# Substitutions in an antibody Fv modelled against an ATP-binding protein

The surface covered by the antibody ran along a helix of the target, an ATP-binding protein, and across a loop onto neighbouring strands. It mixed small hydrophobic side chains with glutamates on the helical side and basic residues in the loop and strands.

Target sequence: MDIELGIQNVARAVTFSTEESAEAVNATISAAVAENKPIVLNDDKGRRIIVPAGALGYAIVGSETKHAVGFGAL

Starting Fv: VH: QVQLQQSGPEVVKPGASVKMSCKASGYTFKYYRMHWVRQKPGQGLDWIGYIYTYKGETDYDEKFKGKATLTSDTSTSTAYMELSSLRSEDTAVYYCARGFPTIFSNSPLDYWGQGTLVTVSS VL: DIVMTQSPDSLAVSLGERVTMNCKSSQSLYDSFDDLNELAWYQQKPGQSPKLLIYWGSYRESGVPDRFSGSGSGTDFTLTISSVQAEDVAVYYCQQSASGYTFGGGTKLEIK

Folding the sequences together gives this model.
């Protein structure tokens, strides 16, 4: 499952893949934002992805995975 | 507002078991680990273990394996700890404490219950 | 097993004084996967539950006064209270979460 995090005042979004369910990811993001806590997620390589409290601009959970069909604009 | 409300004090005899509760409110219970911590009278803090209902995961400090059993009920947002084969040295306050909203197990304990006093006396 | 050693065991200071207390781990608490130190500080006032003050070595929990700060990395960490107030009378515990969960023995702060 693919995730995109937009960071306030940063032009390039943070993108990564995770093996976690969309439900767990959404709950984690929502809880952290509501409680002014850091967002802590993991990618499929075991890295921890951390967005400091108050830094998130937007999140897209479950983004479609692009296929190798010769274009990168999808 | 996050709140952790623990069950009342227990007085039991040596060899007994006790089951205490920690009722959570103000957040989505199953997505947070619930930790348990012991504090013997006049002493510091000992980590017991956690339960993570979302993944069906428990973890225990080695000295509490076989002593403590952690369970939960998502429908009532309640975590439980059962202590077995109680002895006088198990007399302590037992806290529940919530971890950060993270999928990783490694997290600080940001909200604590008021504690449950267990007194083991003959 | 990671051993957490706090010093001093206790201290007494006047109101408004700067206080430092130390926490040392037997192993590094730095996690190279997330570039964080797995170290937290808690305050326990008399008759109360512990309260989180500092996490990841230096991050202040929401609602904790600015006079509390954490510093250090690896094996050596410090909690600082820049100007002690009467309500700061407590025992302060550090805790590692790099391998299991282990608390230090505590530092008792009193006002003289």
């Amino acid at each position: 499952m693919d995730i995109e995090l937009g960071i306030q005042n940063v032009a390039r979004a943070v993108t990564f893949s995770t093996e976690e369910s969309a439900e767990a990811v959404n709950a984690t993001i929502s809880a952290a934002v509501a409680e002014n806590k850091p967002i802590v997620l993991n990618d499929d390589k075991g890295r921890r992805i951390i967005v400091p409290a108050g830094a998130l601009g937007y999140a897209i959970v479950g983004s479609e995975t692009k296929h190798a069909v010769g274009f990168g604009a999808l | 507002q996050v709140q952790l409300q623990q069950s009342g004090p227990e007085v039991v005899k040596p060899g007994a078991s006790v089951k205490m509760s920690c009722k959570a409110s103000g957040y989505t219970f199953k997505y947070y680990r619930m930790h348990w911590v012991r504090q013997k009278p006049g002493q510091g803090l000992d980590w017991i273990g956690y339960i993570y209902t979302y993944k069906g995961e428990t973890d225990y400090d080695e000295k509490f394996k076989g002593k403590a059993t952690l369970t939960s009920d998502t429908s009532t947002s309640t975590a439980y700890m059962e202590l077995s084969s109680l002895r006088s040295e198990d007399t302590a306050v037992y806290y529940c404490a919530r971890g950060f909203p993270t999928i990783f197990s490694n997290s600080p304990l940001d909200y604590w219950g008021q504690g449950t006093l267990v007194t083991v006396s003959s | 097993d990671i051993v957490m050693t706090q010093s001093p065991d206790s201290l007494a200071v006047s109101l408004g004084e700067r206080v430092t207390m130390n926490c040392k781990s037997s192993q590094s608490l730095y996690d190279s996967f997330d570039d964080l130190n797995e170290l937290a500080w808690y305050q326990q006032k008399p008759g109360q539950s512990p309260k989180l003050l500092i996490y990841w070595g230096s991050y202040r929990e929401s609602g904790v006064p600015d006079r509390f700060s954490g510093s250090g990395s690896g094996t050596d960490f410090t909690l600082t209270i820049s100007s002690v107030q009467a309500e700061d009378v407590a025992v302060y515990y550090c805790q590692q979460s790099a391998s299991g969960y282990t608390f230090g023995g505590g530092t008792k702060l009193e006002i003289k």

All structures and effects described here came from computation, and none was measured experimentally. Numbering runs sequentially along each chain, without an antibody numbering scheme. Antibody residues are labelled heavy-chain or light-chain, and all others belong to the target. Each variant was built from and compared with the current lead, initially the starting Fv.

## 1. Heavy-chain Tyr32Phe, Ile103Leu and Tyr111Lys

Together, heavy-chain Tyr32Phe, Ile103Leu and Tyr111Lys were predicted to boost binding greatly. In CDR-H1, heavy-chain Phe32 gave up the tyrosine's hydrogen bond to Glu35 but extended its packing from Ala31 to Ala27 and Thr28. In CDR-H3, heavy-chain Leu103 added Ala24 to the isoleucine's contact with Glu20, and heavy-chain Thr102 gained a hydrogen bond to the Val40 backbone.

Heavy-chain Lys111 replaced a tyrosine that had grazed Glu35 and lay near the like-charged Lys37. Fuller coverage of the helix plausibly outweighed that repulsion. This variant became the current lead.

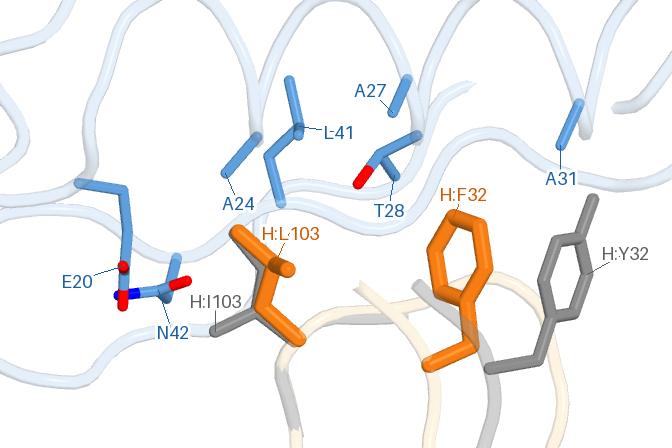
Heavy-chain Ile103Leu and Tyr32Phe are shown by target Glu20, Ala24, Ala27, Thr28 and Ala31, with old side chains gray, new ones orange and target residues blue. Throughout, dashed lines are the polar contacts of just the one model drawn; only those that persist from model to model count as bonds in the text.

## 2. Heavy-chain Leu103Trp and light-chain Ser62Arg

Heavy-chain Leu103Trp with light-chain Ser62Arg gave a large predicted loss. The tryptophan kept the leucine's contacts, reached Val25, Thr28 and Leu41, and hydrogen-bonded to Asn42. The arginine packed against Asn36, which the serine had only skimmed. However, heavy-chain Pro101 and Asp110 stopped packing on Lys37, so the added bulk may have shifted CDR-H3. The lead was retained.

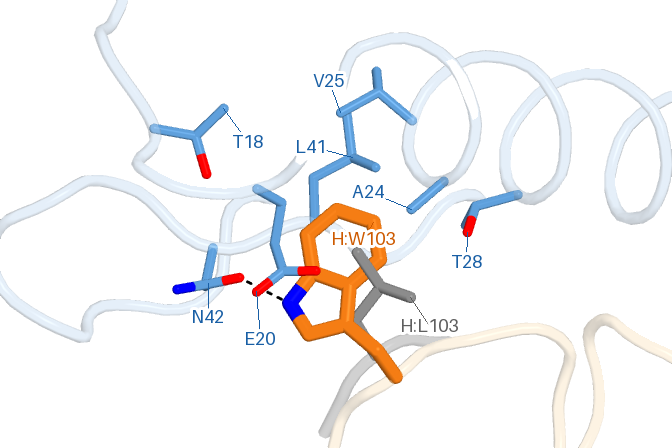
Heavy-chain Leu103Trp is shown among target Glu20, Ala24, Val25, Thr28, Leu41 and Asn42.

## 3. Light-chain Asp31Ser

Light-chain Asp31Ser left predicted binding essentially unchanged. The CDR-L1 aspartate had only brushed Arg48, and the serine made no lasting contact. This peripheral charge appeared dispensable, perhaps because light-chain Asp34 and Glu38 already paired with the arginine. The substitution was not adopted.

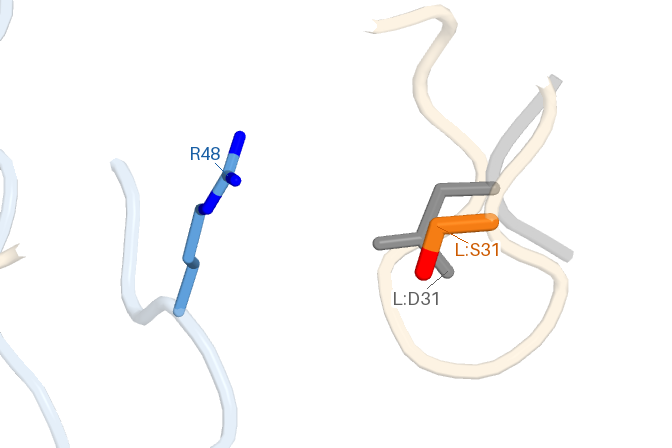
Light-chain Asp31Ser is shown near target Arg48.

## 4. Heavy-chain Phe100Arg and light-chain Phe33Tyr

Combining heavy-chain Phe100Arg with light-chain Phe33Tyr was predicted to weaken binding severely. In the lead, the heavy-chain ring rested on Pro38 and the light-chain ring on Gly46 and Arg47. The variant could not be placed reliably on the target, leaving its contacts unknown. An arginine near Lys37 may have been repelled, but neither substitution was tested alone. Both were discarded.

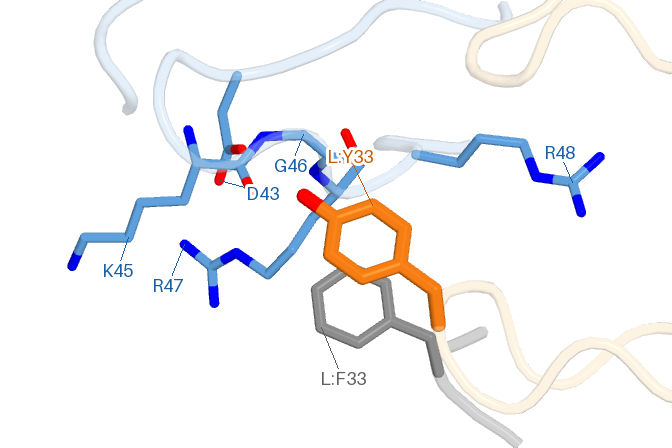
Light-chain Phe33Tyr is overlaid on the earlier design's pose near target Gly46, Arg47 and Arg48.

## 5. Light-chain Tyr55Glu and Ser62Arg

Light-chain Tyr55Glu and Ser62Arg were predicted to diminish binding sharply, and the modelled arrangement was uncertain. The framework tyrosine had lain against Pro38, whereas the CDR-L2 serine had scarcely met Glu35 and Asn36. Glutamate would be a poor substitute for an aromatic face over proline, although the arginine, shared with variant 2, could also have been responsible. The lead stood.

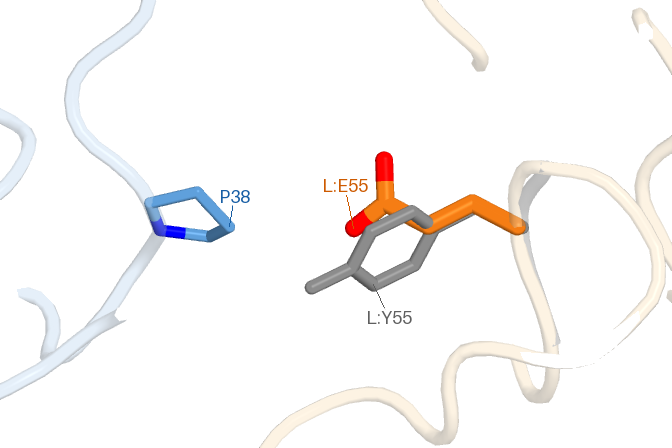
Light-chain Tyr55Glu is overlaid on the earlier design's pose beside target Pro38.

## 6. Heavy-chain Arg98Tyr and Leu103Ile

A predicted loss followed heavy-chain Arg98Tyr and Leu103Ile. At the base of CDR-H3, the tyrosine exchanged the arginine's salt bridge to Glu35 for a hydrogen bond and packing, and removed a positive charge near Lys37. The isoleucine kept Glu20 but touched Asn42 in place of Ala24. Losing either the ion pair or the helix contact could explain the result, and neither substitution was kept.

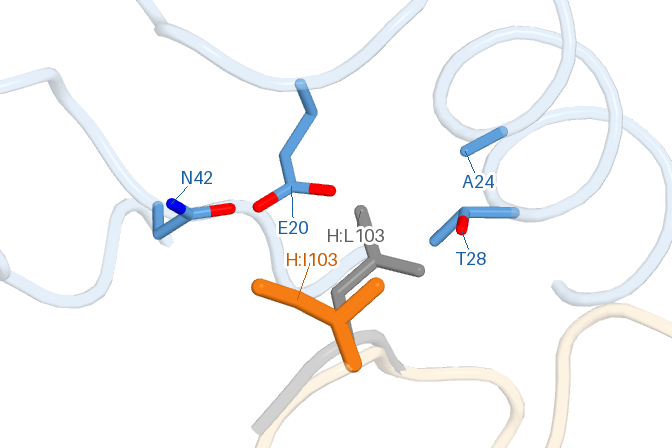
Heavy-chain Leu103Ile is shown with target Glu20, Ala24, Thr28 and Asn42.

## 7. Heavy-chain Pro101Ala and Thr102Val, light-chain Asp31Tyr

Heavy-chain Pro101Ala and Thr102Val, made with light-chain Asp31Tyr, were predicted to weaken binding. The alanine lost the proline's packing on Ala31 and Lys37. Valine, which lacks threonine's hydroxyl, touched Thr28 instead of packing on Val40 and hydrogen-bonding to its backbone. The light-chain tyrosine remained marginal to Arg48.

Heavy-chain Phe32 and Phe100 also lost contacts, suggesting that the proline and threonine helped seat the surrounding loops. The lead did not change.

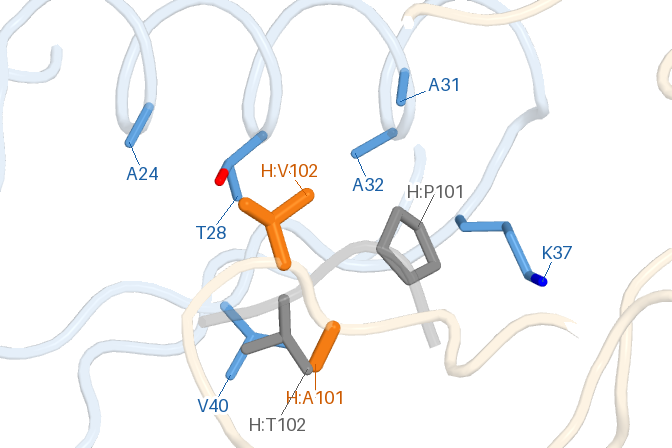
Heavy-chain Pro101Ala and Thr102Val are shown with target Thr28, Ala31, Lys37 and Val40.

## 8. Heavy-chain Tyr27Phe and Asp110Leu, light-chain Trp56Tyr

Heavy-chain Tyr27Phe and Asp110Leu plus light-chain Trp56Tyr produced a steep predicted loss. Either ring at heavy-chain position 27 merely grazed Glu35. The leucine still packed on Lys37 and removed an acid from beside Glu35, but could not form the aspartate's salt bridge to the lysine. In CDR-L2, the tryptophan had spanned Pro38, Val40 and Ile50, while the smaller tyrosine held none of them steadily. The lost ion pair and hydrophobic cover were the likelier causes, and the variant was set aside.

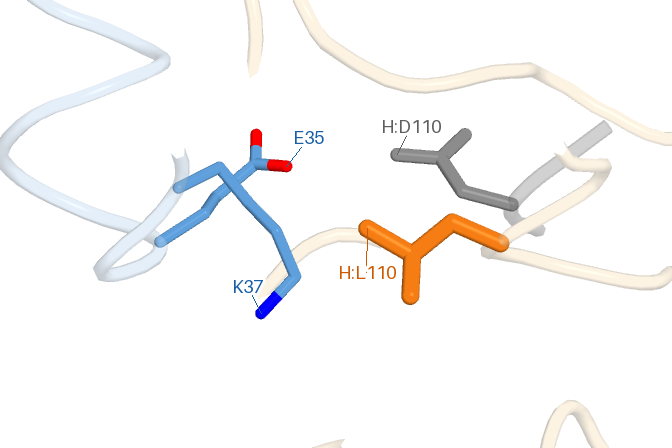
Heavy-chain Asp110Leu is shown beside target Glu35 and Lys37.

## 9. Heavy-chain Phe100Tyr and light-chain Glu38Tyr

The pair heavy-chain Phe100Tyr and light-chain Glu38Tyr was predicted to diminish binding markedly. The heavy-chain ring moved from Pro38 to Lys37, and heavy-chain Phe32 lost Ala31. The light-chain tyrosine replaced a salt bridge to Arg48 with packing and a hydrogen bond, and heavy-chain Asn106 also hydrogen-bonded to that arginine. These neutral partners may have compensated poorly for the missing charge. The lead was kept.

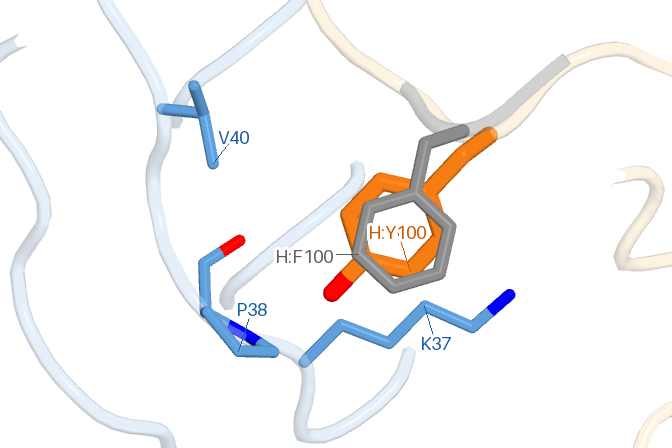
Heavy-chain Phe100Tyr is shown with target Lys37, Pro38 and Val40.

## 10. Heavy-chain Ser107Asp

Heavy-chain Ser107Asp was predicted to strengthen binding. Neither side chain at this CDR-H3 position touched the target consistently. Heavy-chain Leu103 gained Val25, while heavy-chain Phe104 lost Val40 and Asn42, and heavy-chain Asp110 kept its salt bridge to Lys37 but no longer packed there. These shifts did not clearly explain the gain, which may have reflected loop shape or longer-range electrostatics. The variant became the current lead.

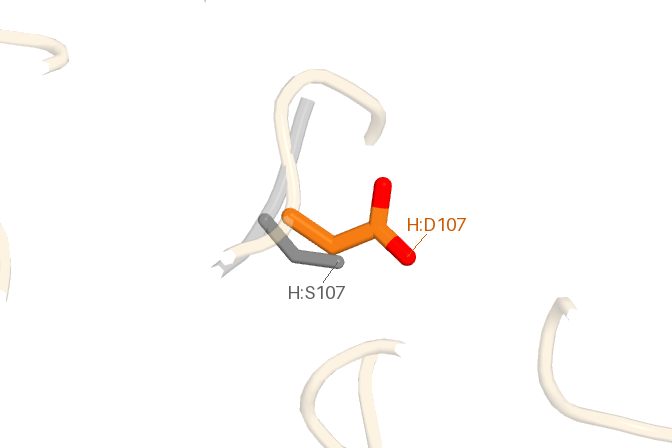
Heavy-chain Ser107Asp is shown with no target residue close enough to draw.

## 11. Heavy-chain Tyr31Arg, Tyr54Arg and Phe100Asn

Heavy-chain Tyr31Arg, Tyr54Arg and Phe100Asn brought a large predicted loss, with no dependable model of the complex. In the lead, heavy-chain Tyr31 hydrogen-bonded to Glu23 and packed along Ala24 and Ala27. Heavy-chain Tyr54, in CDR-H2, hydrogen-bonded to Glu20 and the Ser21 backbone, and heavy-chain Phe100 covered Lys37, Pro38 and Val40. Arginines might seem suited to the glutamates, but removing these rings together probably sacrificed too much packing. None of the substitutions was retained.

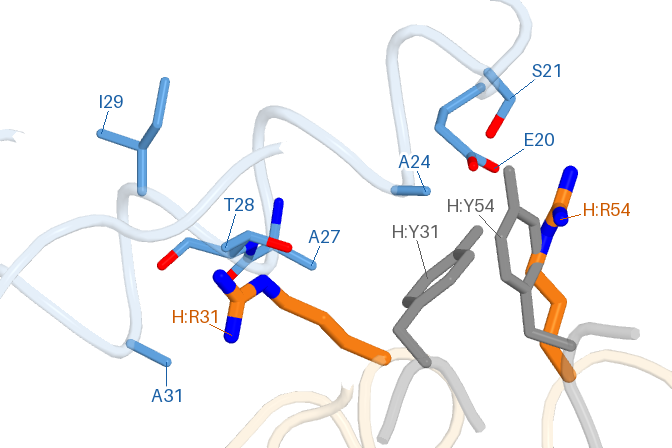
Heavy-chain Tyr31Arg and Tyr54Arg are overlaid on the earlier design's pose near target Glu20, Ser21, Ala24 and Ala27.

## 12. Heavy-chain Leu103Ile

On its own, heavy-chain Leu103Ile was predicted to weaken binding greatly. The isoleucine kept Glu20 and reached Leu41 but left Ala24 and Val25, and heavy-chain Tyr54 lost its hydrogen bonds to Glu20 and Ser21. Because the two side chains are isomers, shape was the likely cause: branching nearer the backbone seemed to fit this helix less well. This also suggested that leucine had contributed to the predicted gain in variant 1. The leucine stayed.

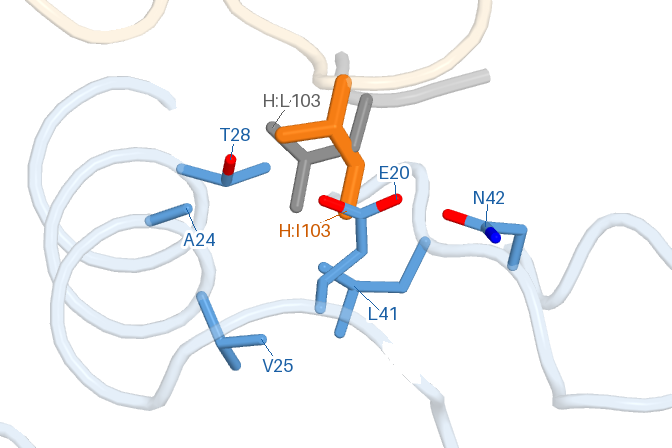
Heavy-chain Leu103Ile is shown with target Glu20, Ala24, Val25 and Leu41.

## 13. Heavy-chain Asp110Ser and light-chain Tyr55His

For heavy-chain Asp110Ser with light-chain Tyr55His, the predicted loss was large and the binding geometry unresolved. The aspartate had formed a salt bridge to Lys37, and the tyrosine had packed on the adjacent Pro38. A neutral serine and a smaller, more polar ring may together have loosened the hold on this loop. The lead was unchanged.

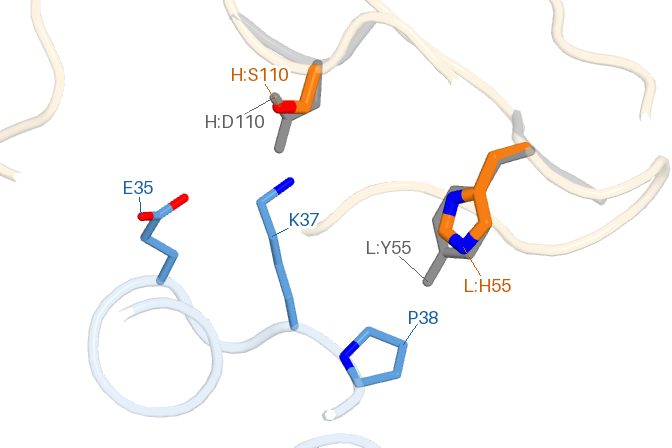
Heavy-chain Asp110Ser and light-chain Tyr55His are overlaid on the earlier design's pose by target Glu35, Lys37 and Pro38.

## 14. Heavy-chain Thr53Ser and Phe104Tyr

Heavy-chain Thr53Ser and Phe104Tyr yielded a predicted gain. Neither threonine nor serine engaged the target from CDR-H2, and the tyrosine packed on Arg48 as the phenylalanine had. A hydroxyl may suit these polar surroundings, but no new hydrogen bond to the target appeared, and heavy-chain Lys111 again approached the like-charged Lys37. The contacts therefore left the gain unexplained. Both substitutions entered the current lead.

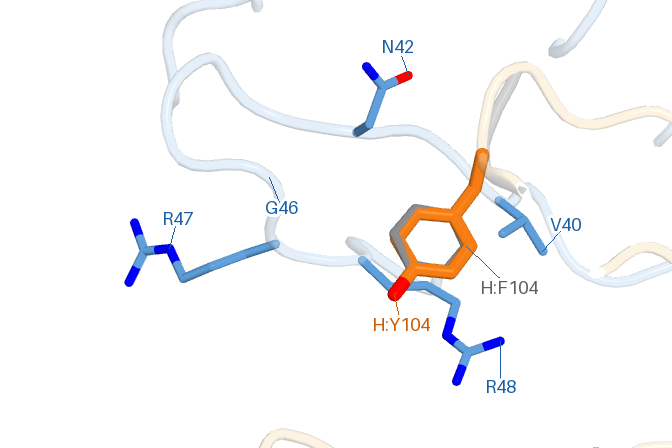
Heavy-chain Phe104Tyr is shown with target Val40, Asn42, Gly46, Arg47 and Arg48.

## 15. Heavy-chain Arg98Ile and light-chain Phe33Leu

Heavy-chain Arg98Ile with light-chain Phe33Leu was predicted to diminish binding substantially. The isoleucine made no stable contact, abolishing the salt bridge to Glu35, and heavy-chain Phe32 lost Ala27. Light-chain position 33 had no persistent contact in either this lead or the variant. As in variant 6, the arginine's ion pair appeared to outweigh its proximity to Lys37. The variant was not carried forward.

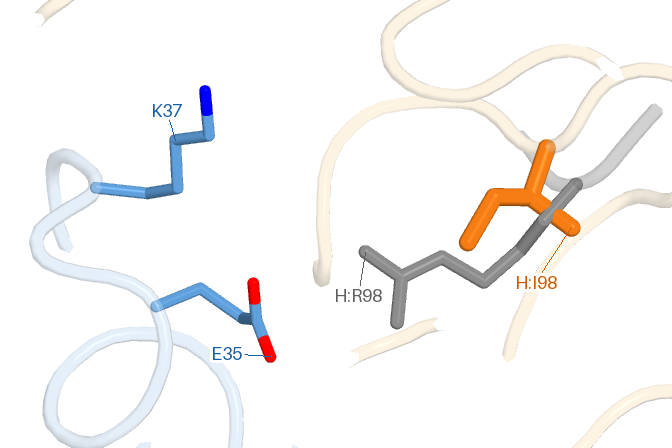
Heavy-chain Arg98Ile is shown beside target Glu35 and Lys37.

## Final design and preferences of the target

Variant 14 was the best design overall, with a confidently modelled interface and a large predicted gain over the starting Fv. It carried heavy-chain Tyr32Phe, Thr53Ser, Ile103Leu, Phe104Tyr, Ser107Asp and Tyr111Lys, and the original light chain.

Final Fv: VH: QVQLQQSGPEVVKPGASVKMSCKASGYTFKYFRMHWVRQKPGQGLDWIGYIYSYKGETDYDEKFKGKATLTSDTSTSTAYMELSSLRSEDTAVYYCARGFPTLYSNDPLDKWGQGTLVTVSS VL: DIVMTQSPDSLAVSLGERVTMNCKSSQSLYDSFDDLNELAWYQQKPGQSPKLLIYWGSYRESGVPDRFSGSGSGTDFTLTISSVQAEDVAVYYCQQSASGYTFGGGTKLEIK

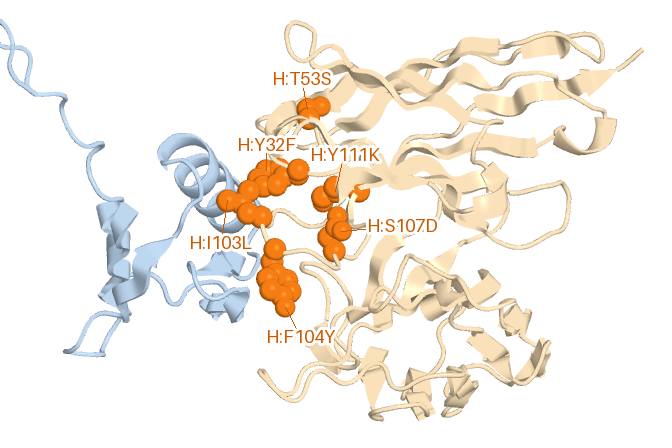
The final complex is shown with the target pale blue, the antibody pale orange and the side chains that differ from the start as orange spheres.

Along the helix, the predictions favored aromatic side chains at heavy-chain positions 31, 32 and 54, and leucine at heavy-chain position 103 against Ala24 and Val25. Heavy-chain Pro101 and Thr102 linked the helix to the Val40 backbone. Around Pro38, Val40 and Ile50, the preferred cover came from heavy-chain Phe100 and light-chain Tyr55 and Trp56.

The favored designs also matched the target's charges. Heavy-chain Lys55 and Arg98 paired with Glu20 and Glu35, respectively, and heavy-chain Asp110 and light-chain Glu61 paired with Lys37. Light-chain Asp34 and Glu38 engaged Arg48, against which heavy-chain Tyr104 packed. Heavy-chain Asp107 helped without direct contact.

The predictions argued most directly against isoleucine at heavy-chain position 103. On the less specific evidence of combined substitutions, they also disfavored neutralizing salt-bridge partners, replacing interface rings with smaller or charged side chains, and adding bulk at heavy-chain position 103 or light-chain position 62.